A nanobody against a bacterial DUF4375 domain-containing protein

A leucine stood out from one helix of the target, a bacterial DUF4375 domain-containing protein, as a hydrophobic side chain among largely polar and acidic neighbors. The starting binder was a nanobody of 113 residues that covered this leucine and a nearby pair of asparagines. Every structure and binding outcome described here was predicted by computation, and none came from an experiment.

Target sequence: MNKLDAQSVIEELEAEINNGGLDQYFTNSAGDRAHQAVRALRAVRAEHTATIIERAIAKFPNALVPGERDLRLDILEDLSPHGDLFAAEDAAFLEYRDDLAGLVAAYLERT

Starting nanobody: DVQLVESGGGLVQPGGSLRLSCAASESISSLNLVAWYRQGPGEQRELVAVIFRGGKLVYADSVKGRFTISRDNAKNMVYLLMSNLRPEDTAVYYCNRRNEEPWGQGTQVTVSS

Here is the predicted structure of the unmutated complex.
Amino acid sequence: MNKLDAQSVIEELEAEINNGGLDQYFTNSAGDRAHQAVRALRAVRAEHTATIIERAIAKFPNALVPGERDLRLDILEDLSPHGDLFAAEDAAFLEYRDDLAGLVAAYLERT
Amino acid sequence: DVQLVESGGGLVQPGGSLRLSCAASESISSLNLVAWYRQGPGEQRELVAVIFRGGKLVYADSVKGRFTISRDNAKNMVYLLMSNLRPEDTAVYYCNRRNEEPWGQGTQVTVSS
Repeated sequence: MNKLDAQSVIEELEAEINNGGLDQYFTNSAGDRAHQAVRALRAVRAEHTATIIERAIAKFPNALVPGERDLRLDILEDLSPHGDLFAAEDAAFLEYRDDLAGLVAAYLERT
Repeated sequence: DVQLVESGGGLVQPGGSLRLSCAASESISSLNLVAWYRQGPGEQRELVAVIFRGGKLVYADSVKGRFTISRDNAKNMVYLLMSNLRPEDTAVYYCNRRNEEPWGQGTQVTVSS
């Protein structure tokens, strides 16, 4: 994964979670790249944050987040009819145990 | 830059209630979220509750059912109504946009038998 893609994927993830949580992230187009987001988080060494996103992904059937948004929305309607399925992961992410901005910056500086 | 100032803490007995206030220096409707955090003695700061701009609420498991976060956009205020308080709720409470600097001075809540 190139550095600009990793940065972009993480920034979209963060923006959606700070705006409306993981339910919003998976609902919107940023969620198309959910599996890339985990890989990007591990690439920048945001291991705690990567684990949080993996726990959210594990709630999807077969731990697979569909890239096609319409299919993903159908699944979310079944799994999270009240929009609170990811409340624990939202709380964990928003604690910012990883210095995500610092880790992304360090990653962009590495060759 | 939005400054957030906490107030309303105090000493209460177990089972009591308090309402904390978070006053914003600018319009809170421009913020994606406002969150309450708390830090007990010798502990890391932990998330307590979040209110998103769209009205979605998130609570830590330890306070779910006992605490209520709300906001008043006209007054630029966010509130944390704490009910059925327990000794483990003793902490300095902070409001912020995320778990990072700058922090306000916080407001002390002490639940003591």

Residues are numbered sequentially along each chain, without an antibody numbering scheme. The leucine was the target's L94, which shared a helix with D90, A91 and E95. The asparagines, N18 and N19, ended another helix that ran into a loop at G20.

In the starting model, the binder's L33, L47 and V50 gathered around target L94, and binder Y37 hydrogen-bonded to its backbone. Binder N32 and F52 met the asparagine patch, K56 and V58 lay against target D90, and N99 touched target E95. The starting design was the first lead, and each mutant was made from the current lead and compared with it.

The edit N99R, in CDR3, was predicted to impair binding. The asparagine had rested against target E95 and hydrogen-bonded to its backbone. Arginine kept that bond and added one to the backbone of target Y96, but its side chain lay on Y96 and formed no salt bridge with E95. Binder N32 also lost its hydrogen bond to target N19, so the local gain may have cost a good fit elsewhere.

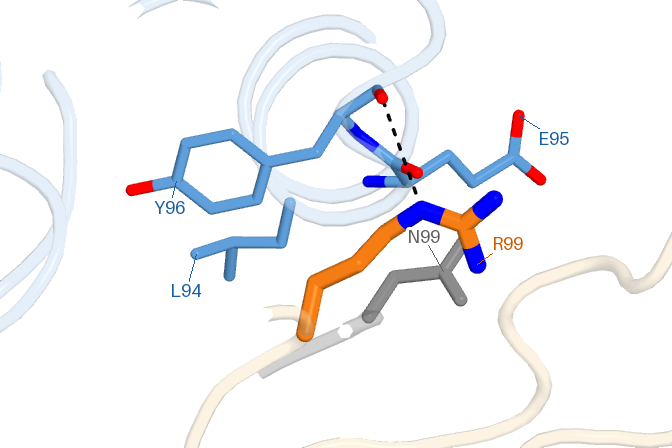
The edit N99R near target L94, E95 and Y96, with the old side chain in gray, the new one in orange and target residues in blue. These views use one predicted model apiece and draw its polar contacts as dashes; a bond that most other predictions lack is treated as absent in the text.

Together, F52Q and N99W were predicted to impair binding severely. F52, in CDR2, had covered target N18, N19 and G20, while N99 had held the backbone of E95. The mutant could not be placed on the target with confidence. Either the loss of a flat aromatic face at 52 or the added bulk at 99 could have been responsible.

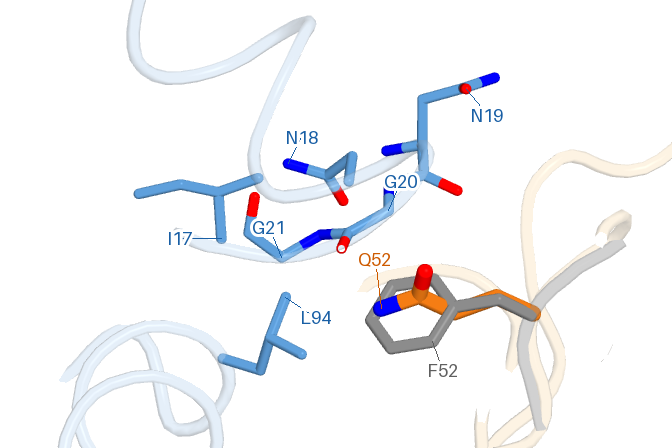
F52Q, overlaid on the earlier design's pose, beside target N18, N19, G20 and L94.

For L33V, in CDR1, the prediction was a large loss of binding. Leucine had spanned target N18 and L94, linking the two helices, and with valine no reliable binding pose emerged. Valine is also hydrophobic, but it is shorter and branches next to the backbone, so it probably lacked the reach.

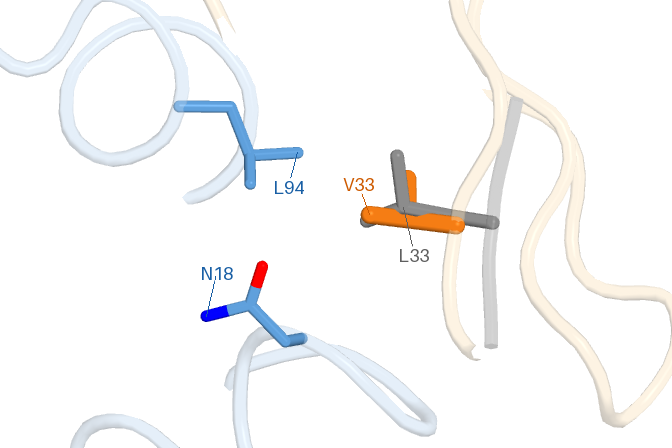
L33V with target N18 and L94.

The pair F52L and R97S was also expected to weaken binding greatly. Leucine kept the ring's contacts with target N18, N19 and G20 and added L94, while binder G54 gained a backbone hydrogen bond with N19. The binder's R97, in CDR3, had only grazed target N18, and serine made no lasting contact. Elsewhere, binder N32 lost its bond to N19, L33 left L94, and Q44 lost its bond to the target's own R97. These scattered losses suggested a shifted fit, for which neither edit could be singled out.

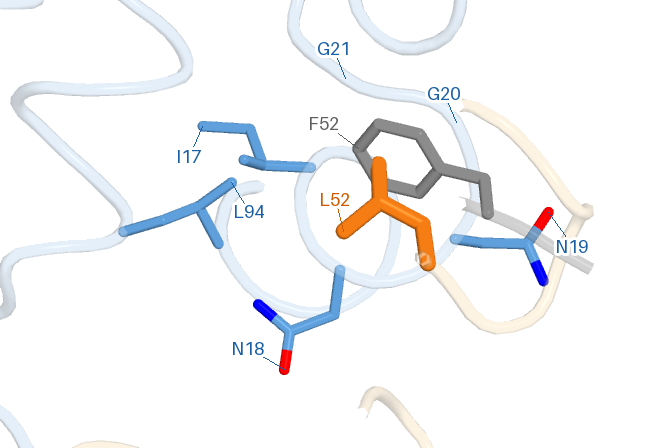
F52L among target N18, N19, G20 and L94.

N32Y, in CDR1, was predicted to impair binding sharply. The asparagine had both touched target N19 and hydrogen-bonded to it, whereas tyrosine kept only the touch. Two amides can pair at short range, and the hydroxyl at the far end of a ring was presumably misplaced for that job.

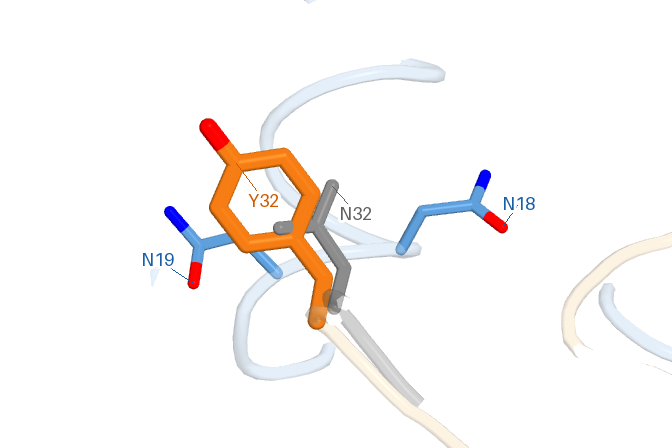
N32Y beside target N18 and N19.

Predicted binding fell steeply with R98F, in CDR3. The arginine had merely brushed target E14 and Y96. Phenylalanine settled against N18, and the neighboring binder N99 moved its packing from E95 to Y96. The added contact brought no net benefit, perhaps because the loop had rearranged or because a positive charge near an acidic surface was gone.

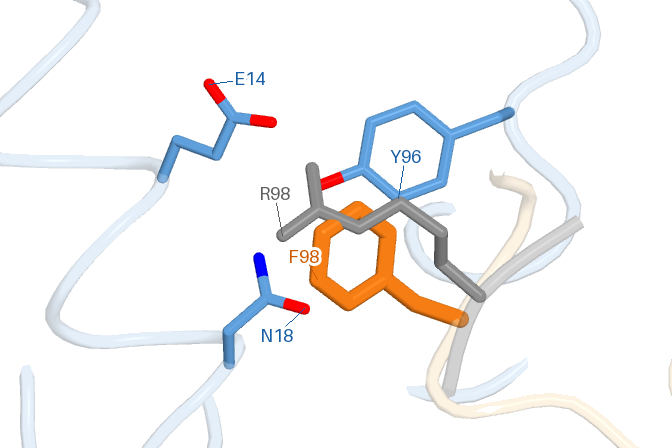
R98F with target E14, N18 and Y96.

L33D was predicted to impair binding heavily. Where leucine had lain across target N18 and L94, aspartate left the complex without a dependable pose. A short, charged side chain would be costly to bury beside L94 and would offer it little nonpolar surface.

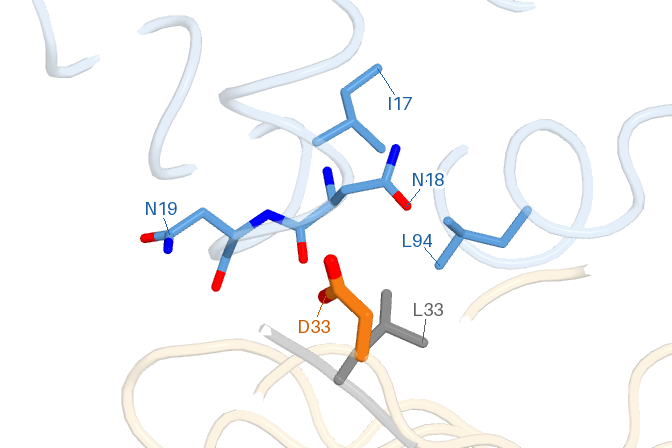
L33D, overlaid on the earlier design's pose, near target N18, N19 and L94.

With L33I, computed binding was again far poorer. Isoleucine made only glancing contact with target N18 and L94, both of which leucine had packed against, although binder F52 gained a contact with G21. The two side chains are isomers, so the result pointed to shape: branching close to the backbone apparently put the bulk in the wrong place.

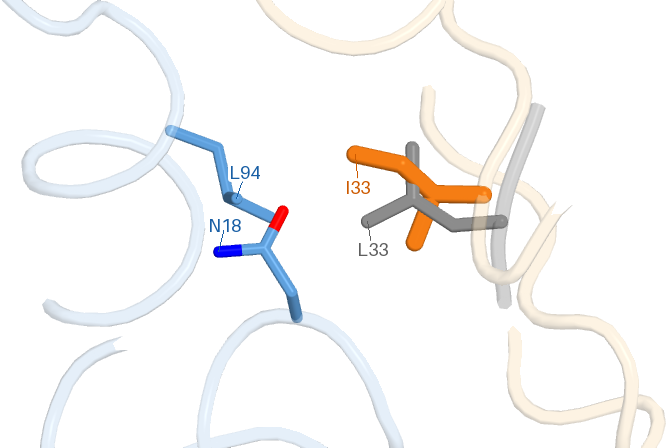
L33I with target N18 and L94.

The combination of K56Y and N99V was predicted to improve binding. K56, in CDR2, had formed a salt bridge with target D90 and a hydrogen bond to the backbone of G20. Tyrosine gave these up, lay against D84 and D90, and hydrogen-bonded to D90. Valine at 99 exchanged the asparagine's contacts with E95 for packing on target Y96. Both edits put nonpolar surface against the target, which may have outweighed the lost polar bonds and a new approach of like charges between binder E100 and target E14. The credit could not be divided, and this mutant became the current lead with both edits carried forward.

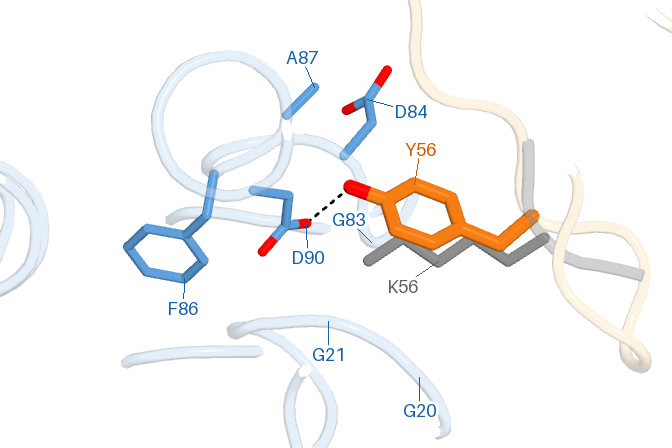
K56Y among target G20, D84, A87 and D90.

V58I, in CDR2, was predicted to impair binding by a wide margin. Isoleucine touched target D90 and A91 just as valine had, so the contacts did not explain the loss. There may simply have been no room for another carbon against the helix.

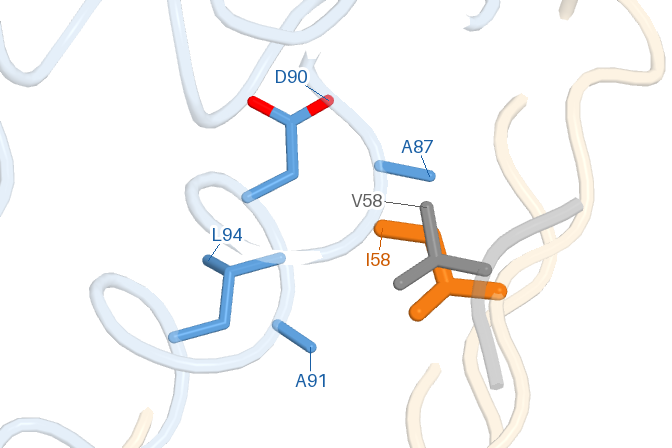
V58I against target A87, D90, A91 and L94.

A large drop in predicted binding followed L33T. Leucine's bridge between target N18 and L94 gave way to a complex whose arrangement was uncertain. Threonine has a hydroxyl that might suit an asparagine partner, but it shares valine's short, branched shape and probably fell short in the same way.

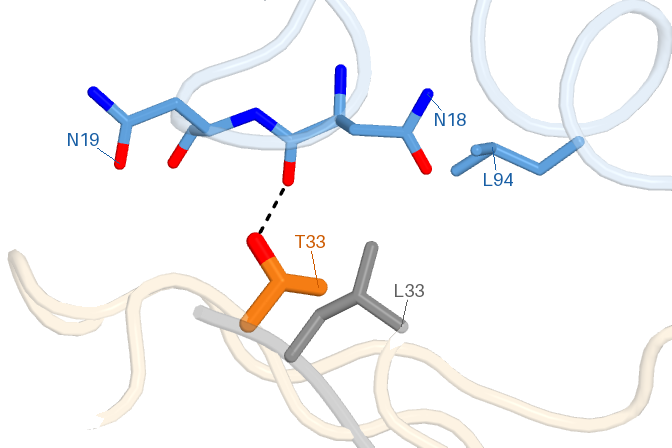
L33T near target N18, N19 and L94.

G54N, in CDR2, was expected to impair binding greatly. Neither residue made sustained contact with the target, yet binder L33 lost its packing on L94 and Y56 its packing on D90. Glycine allows backbone turns that most residues resist, so the edit may have acted indirectly by reshaping the loop.

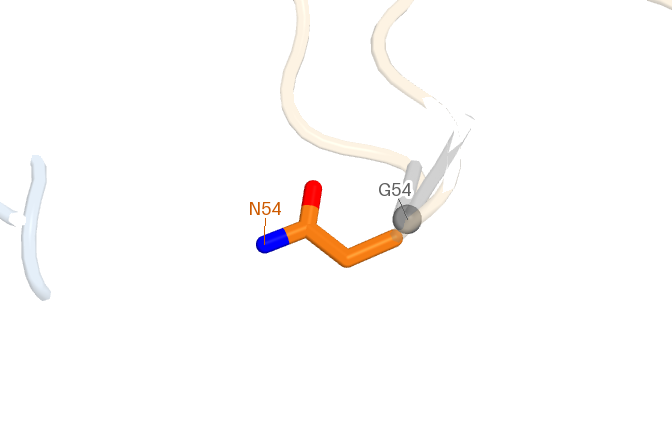
G54N, with no target residue close enough to be drawn.

Made together, L33S and V99T left predicted binding much weaker. Leucine had contacted target N18 and L94, valine had contacted Y96, and no trustworthy pose was found for their polar replacements. The result matched those for other short side chains at 33, so it said little about threonine at 99.

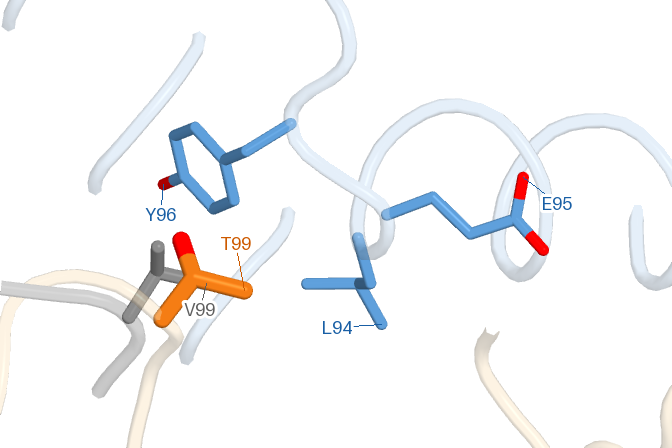
V99T beside target L94, E95 and Y96.

R98I was predicted to impair binding severely. The arginine had no persistent target contact in the current lead, but with isoleucine the nanobody could not be docked convincingly. No lost contact accounted for this. Alongside R98F, it suggested that the arginine contributed through its charge or by supporting the shape of CDR3.

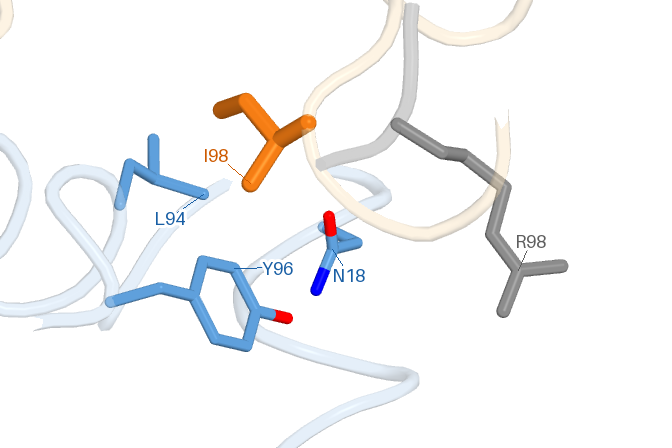
R98I, overlaid on the earlier design's pose, near target N18, L94 and Y96.

L33K was predicted to improve binding. Lysine kept leucine's packing on target N18 and L94 and added a hydrogen bond to N18, although binder Y56 no longer packed on D90. Its long, unbranched stem could plausibly supply nonpolar surface while its amino group reached the asparagine. This fitted the earlier results at 33, where the replacements had been short or branched next to the backbone. The mutant became the current lead, with K33 joining Y56 and V99.

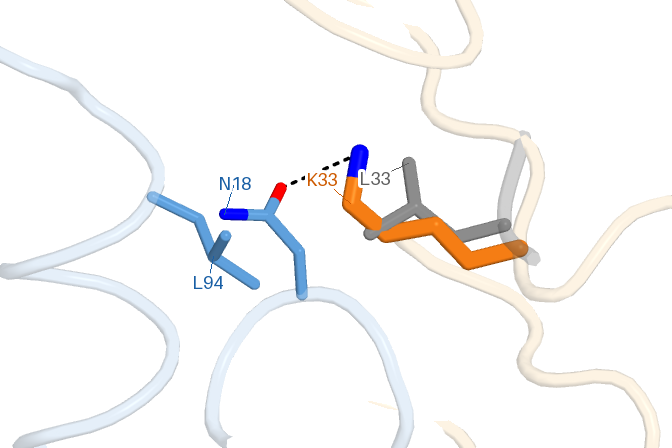
L33K with target N18 and L94.

Pairing Y56K with R98G was predicted to impair binding. Lysine restored the salt bridge with target D90 and the bond to the G20 backbone, replacing tyrosine's contact with D84 and hydrogen bond to D90. R98 had come to rest on target N18 in this lead, and glycine gave up that contact. Binder F52 regained contact with N18, but V50 lost L94. The salt bridge did not make up for the losses, though either edit might have caused the decline.

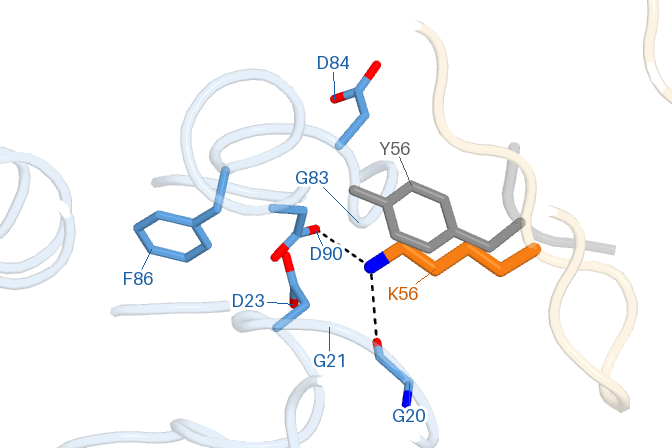
Y56K among target G20, D84 and D90.

With F52V, the prediction was for a major loss of binding. The phenylalanine had covered target N19 and G20, and the valine mutant had no well-defined pose. Glycine leaves the target backbone open to a flat ring, which a small, branched side chain probably could not replace. This lone edit supported a role for the ring that the paired F52Q and F52L mutants had only suggested.

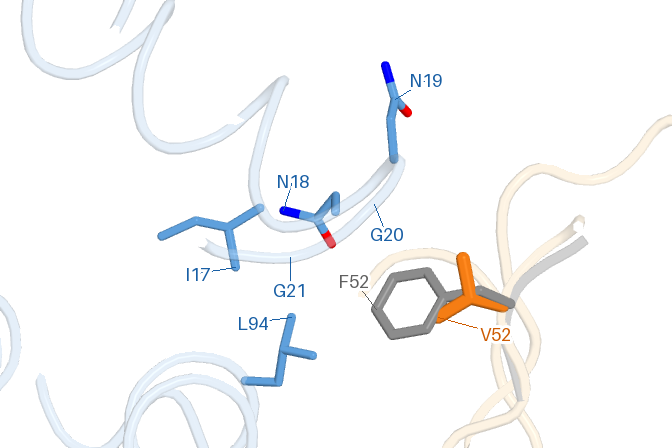
F52V, overlaid on the earlier design's pose, beside target N18, N19 and G20.

The best design overall carried L33K, K56Y and N99V. It was predicted to bind far better than the starting nanobody, and its interface was modelled with confidence.

Final nanobody: DVQLVESGGGLVQPGGSLRLSCAASESISSLNKVAWYRQGPGEQRELVAVIFRGGYLVYADSVKGRFTISRDNAKNMVYLLMSNLRPEDTAVYYCNRRVEEPWGQGTQVTVSS

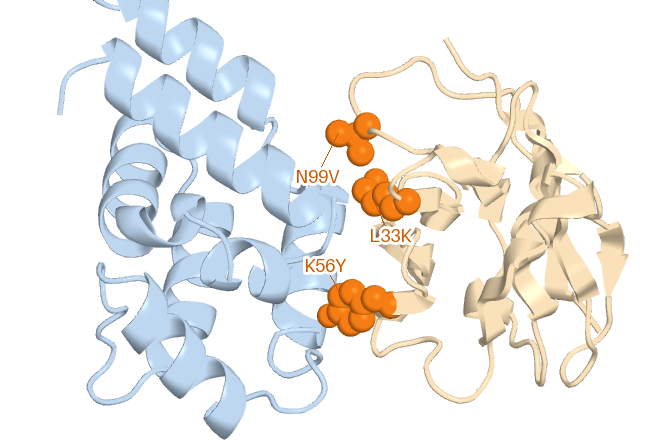
The whole final complex, with the target in pale blue, the binder in pale orange and the side chains that differ from the start as orange spheres.

The predictions favored a binder that enclosed target L94 while meeting N18 and N19 with well-placed polar groups. Binder position 33 linked those demands and did best with lysine, long enough to pack on L94 and bond to N18. Position 32 favored a small amide for N19, position 52 an aromatic ring over N19 and G20, and position 58 a compact valine against D90 and A91. Tyrosine at 56, facing D84 and D90, and valine at 99, on Y96, were favored as a pair. Binder Y37, Q44, L47 and V50 made contacts in both the starting and final models but were never varied.

The predictions disfavored short or beta-branched side chains at 33, smaller replacements for F52, tyrosine at 32, extra bulk at 58, and arginine at 99 despite the acidic surroundings. They also favored keeping binder G54 and R98, where substitutions were costly even though the original residues had little direct contact with the target.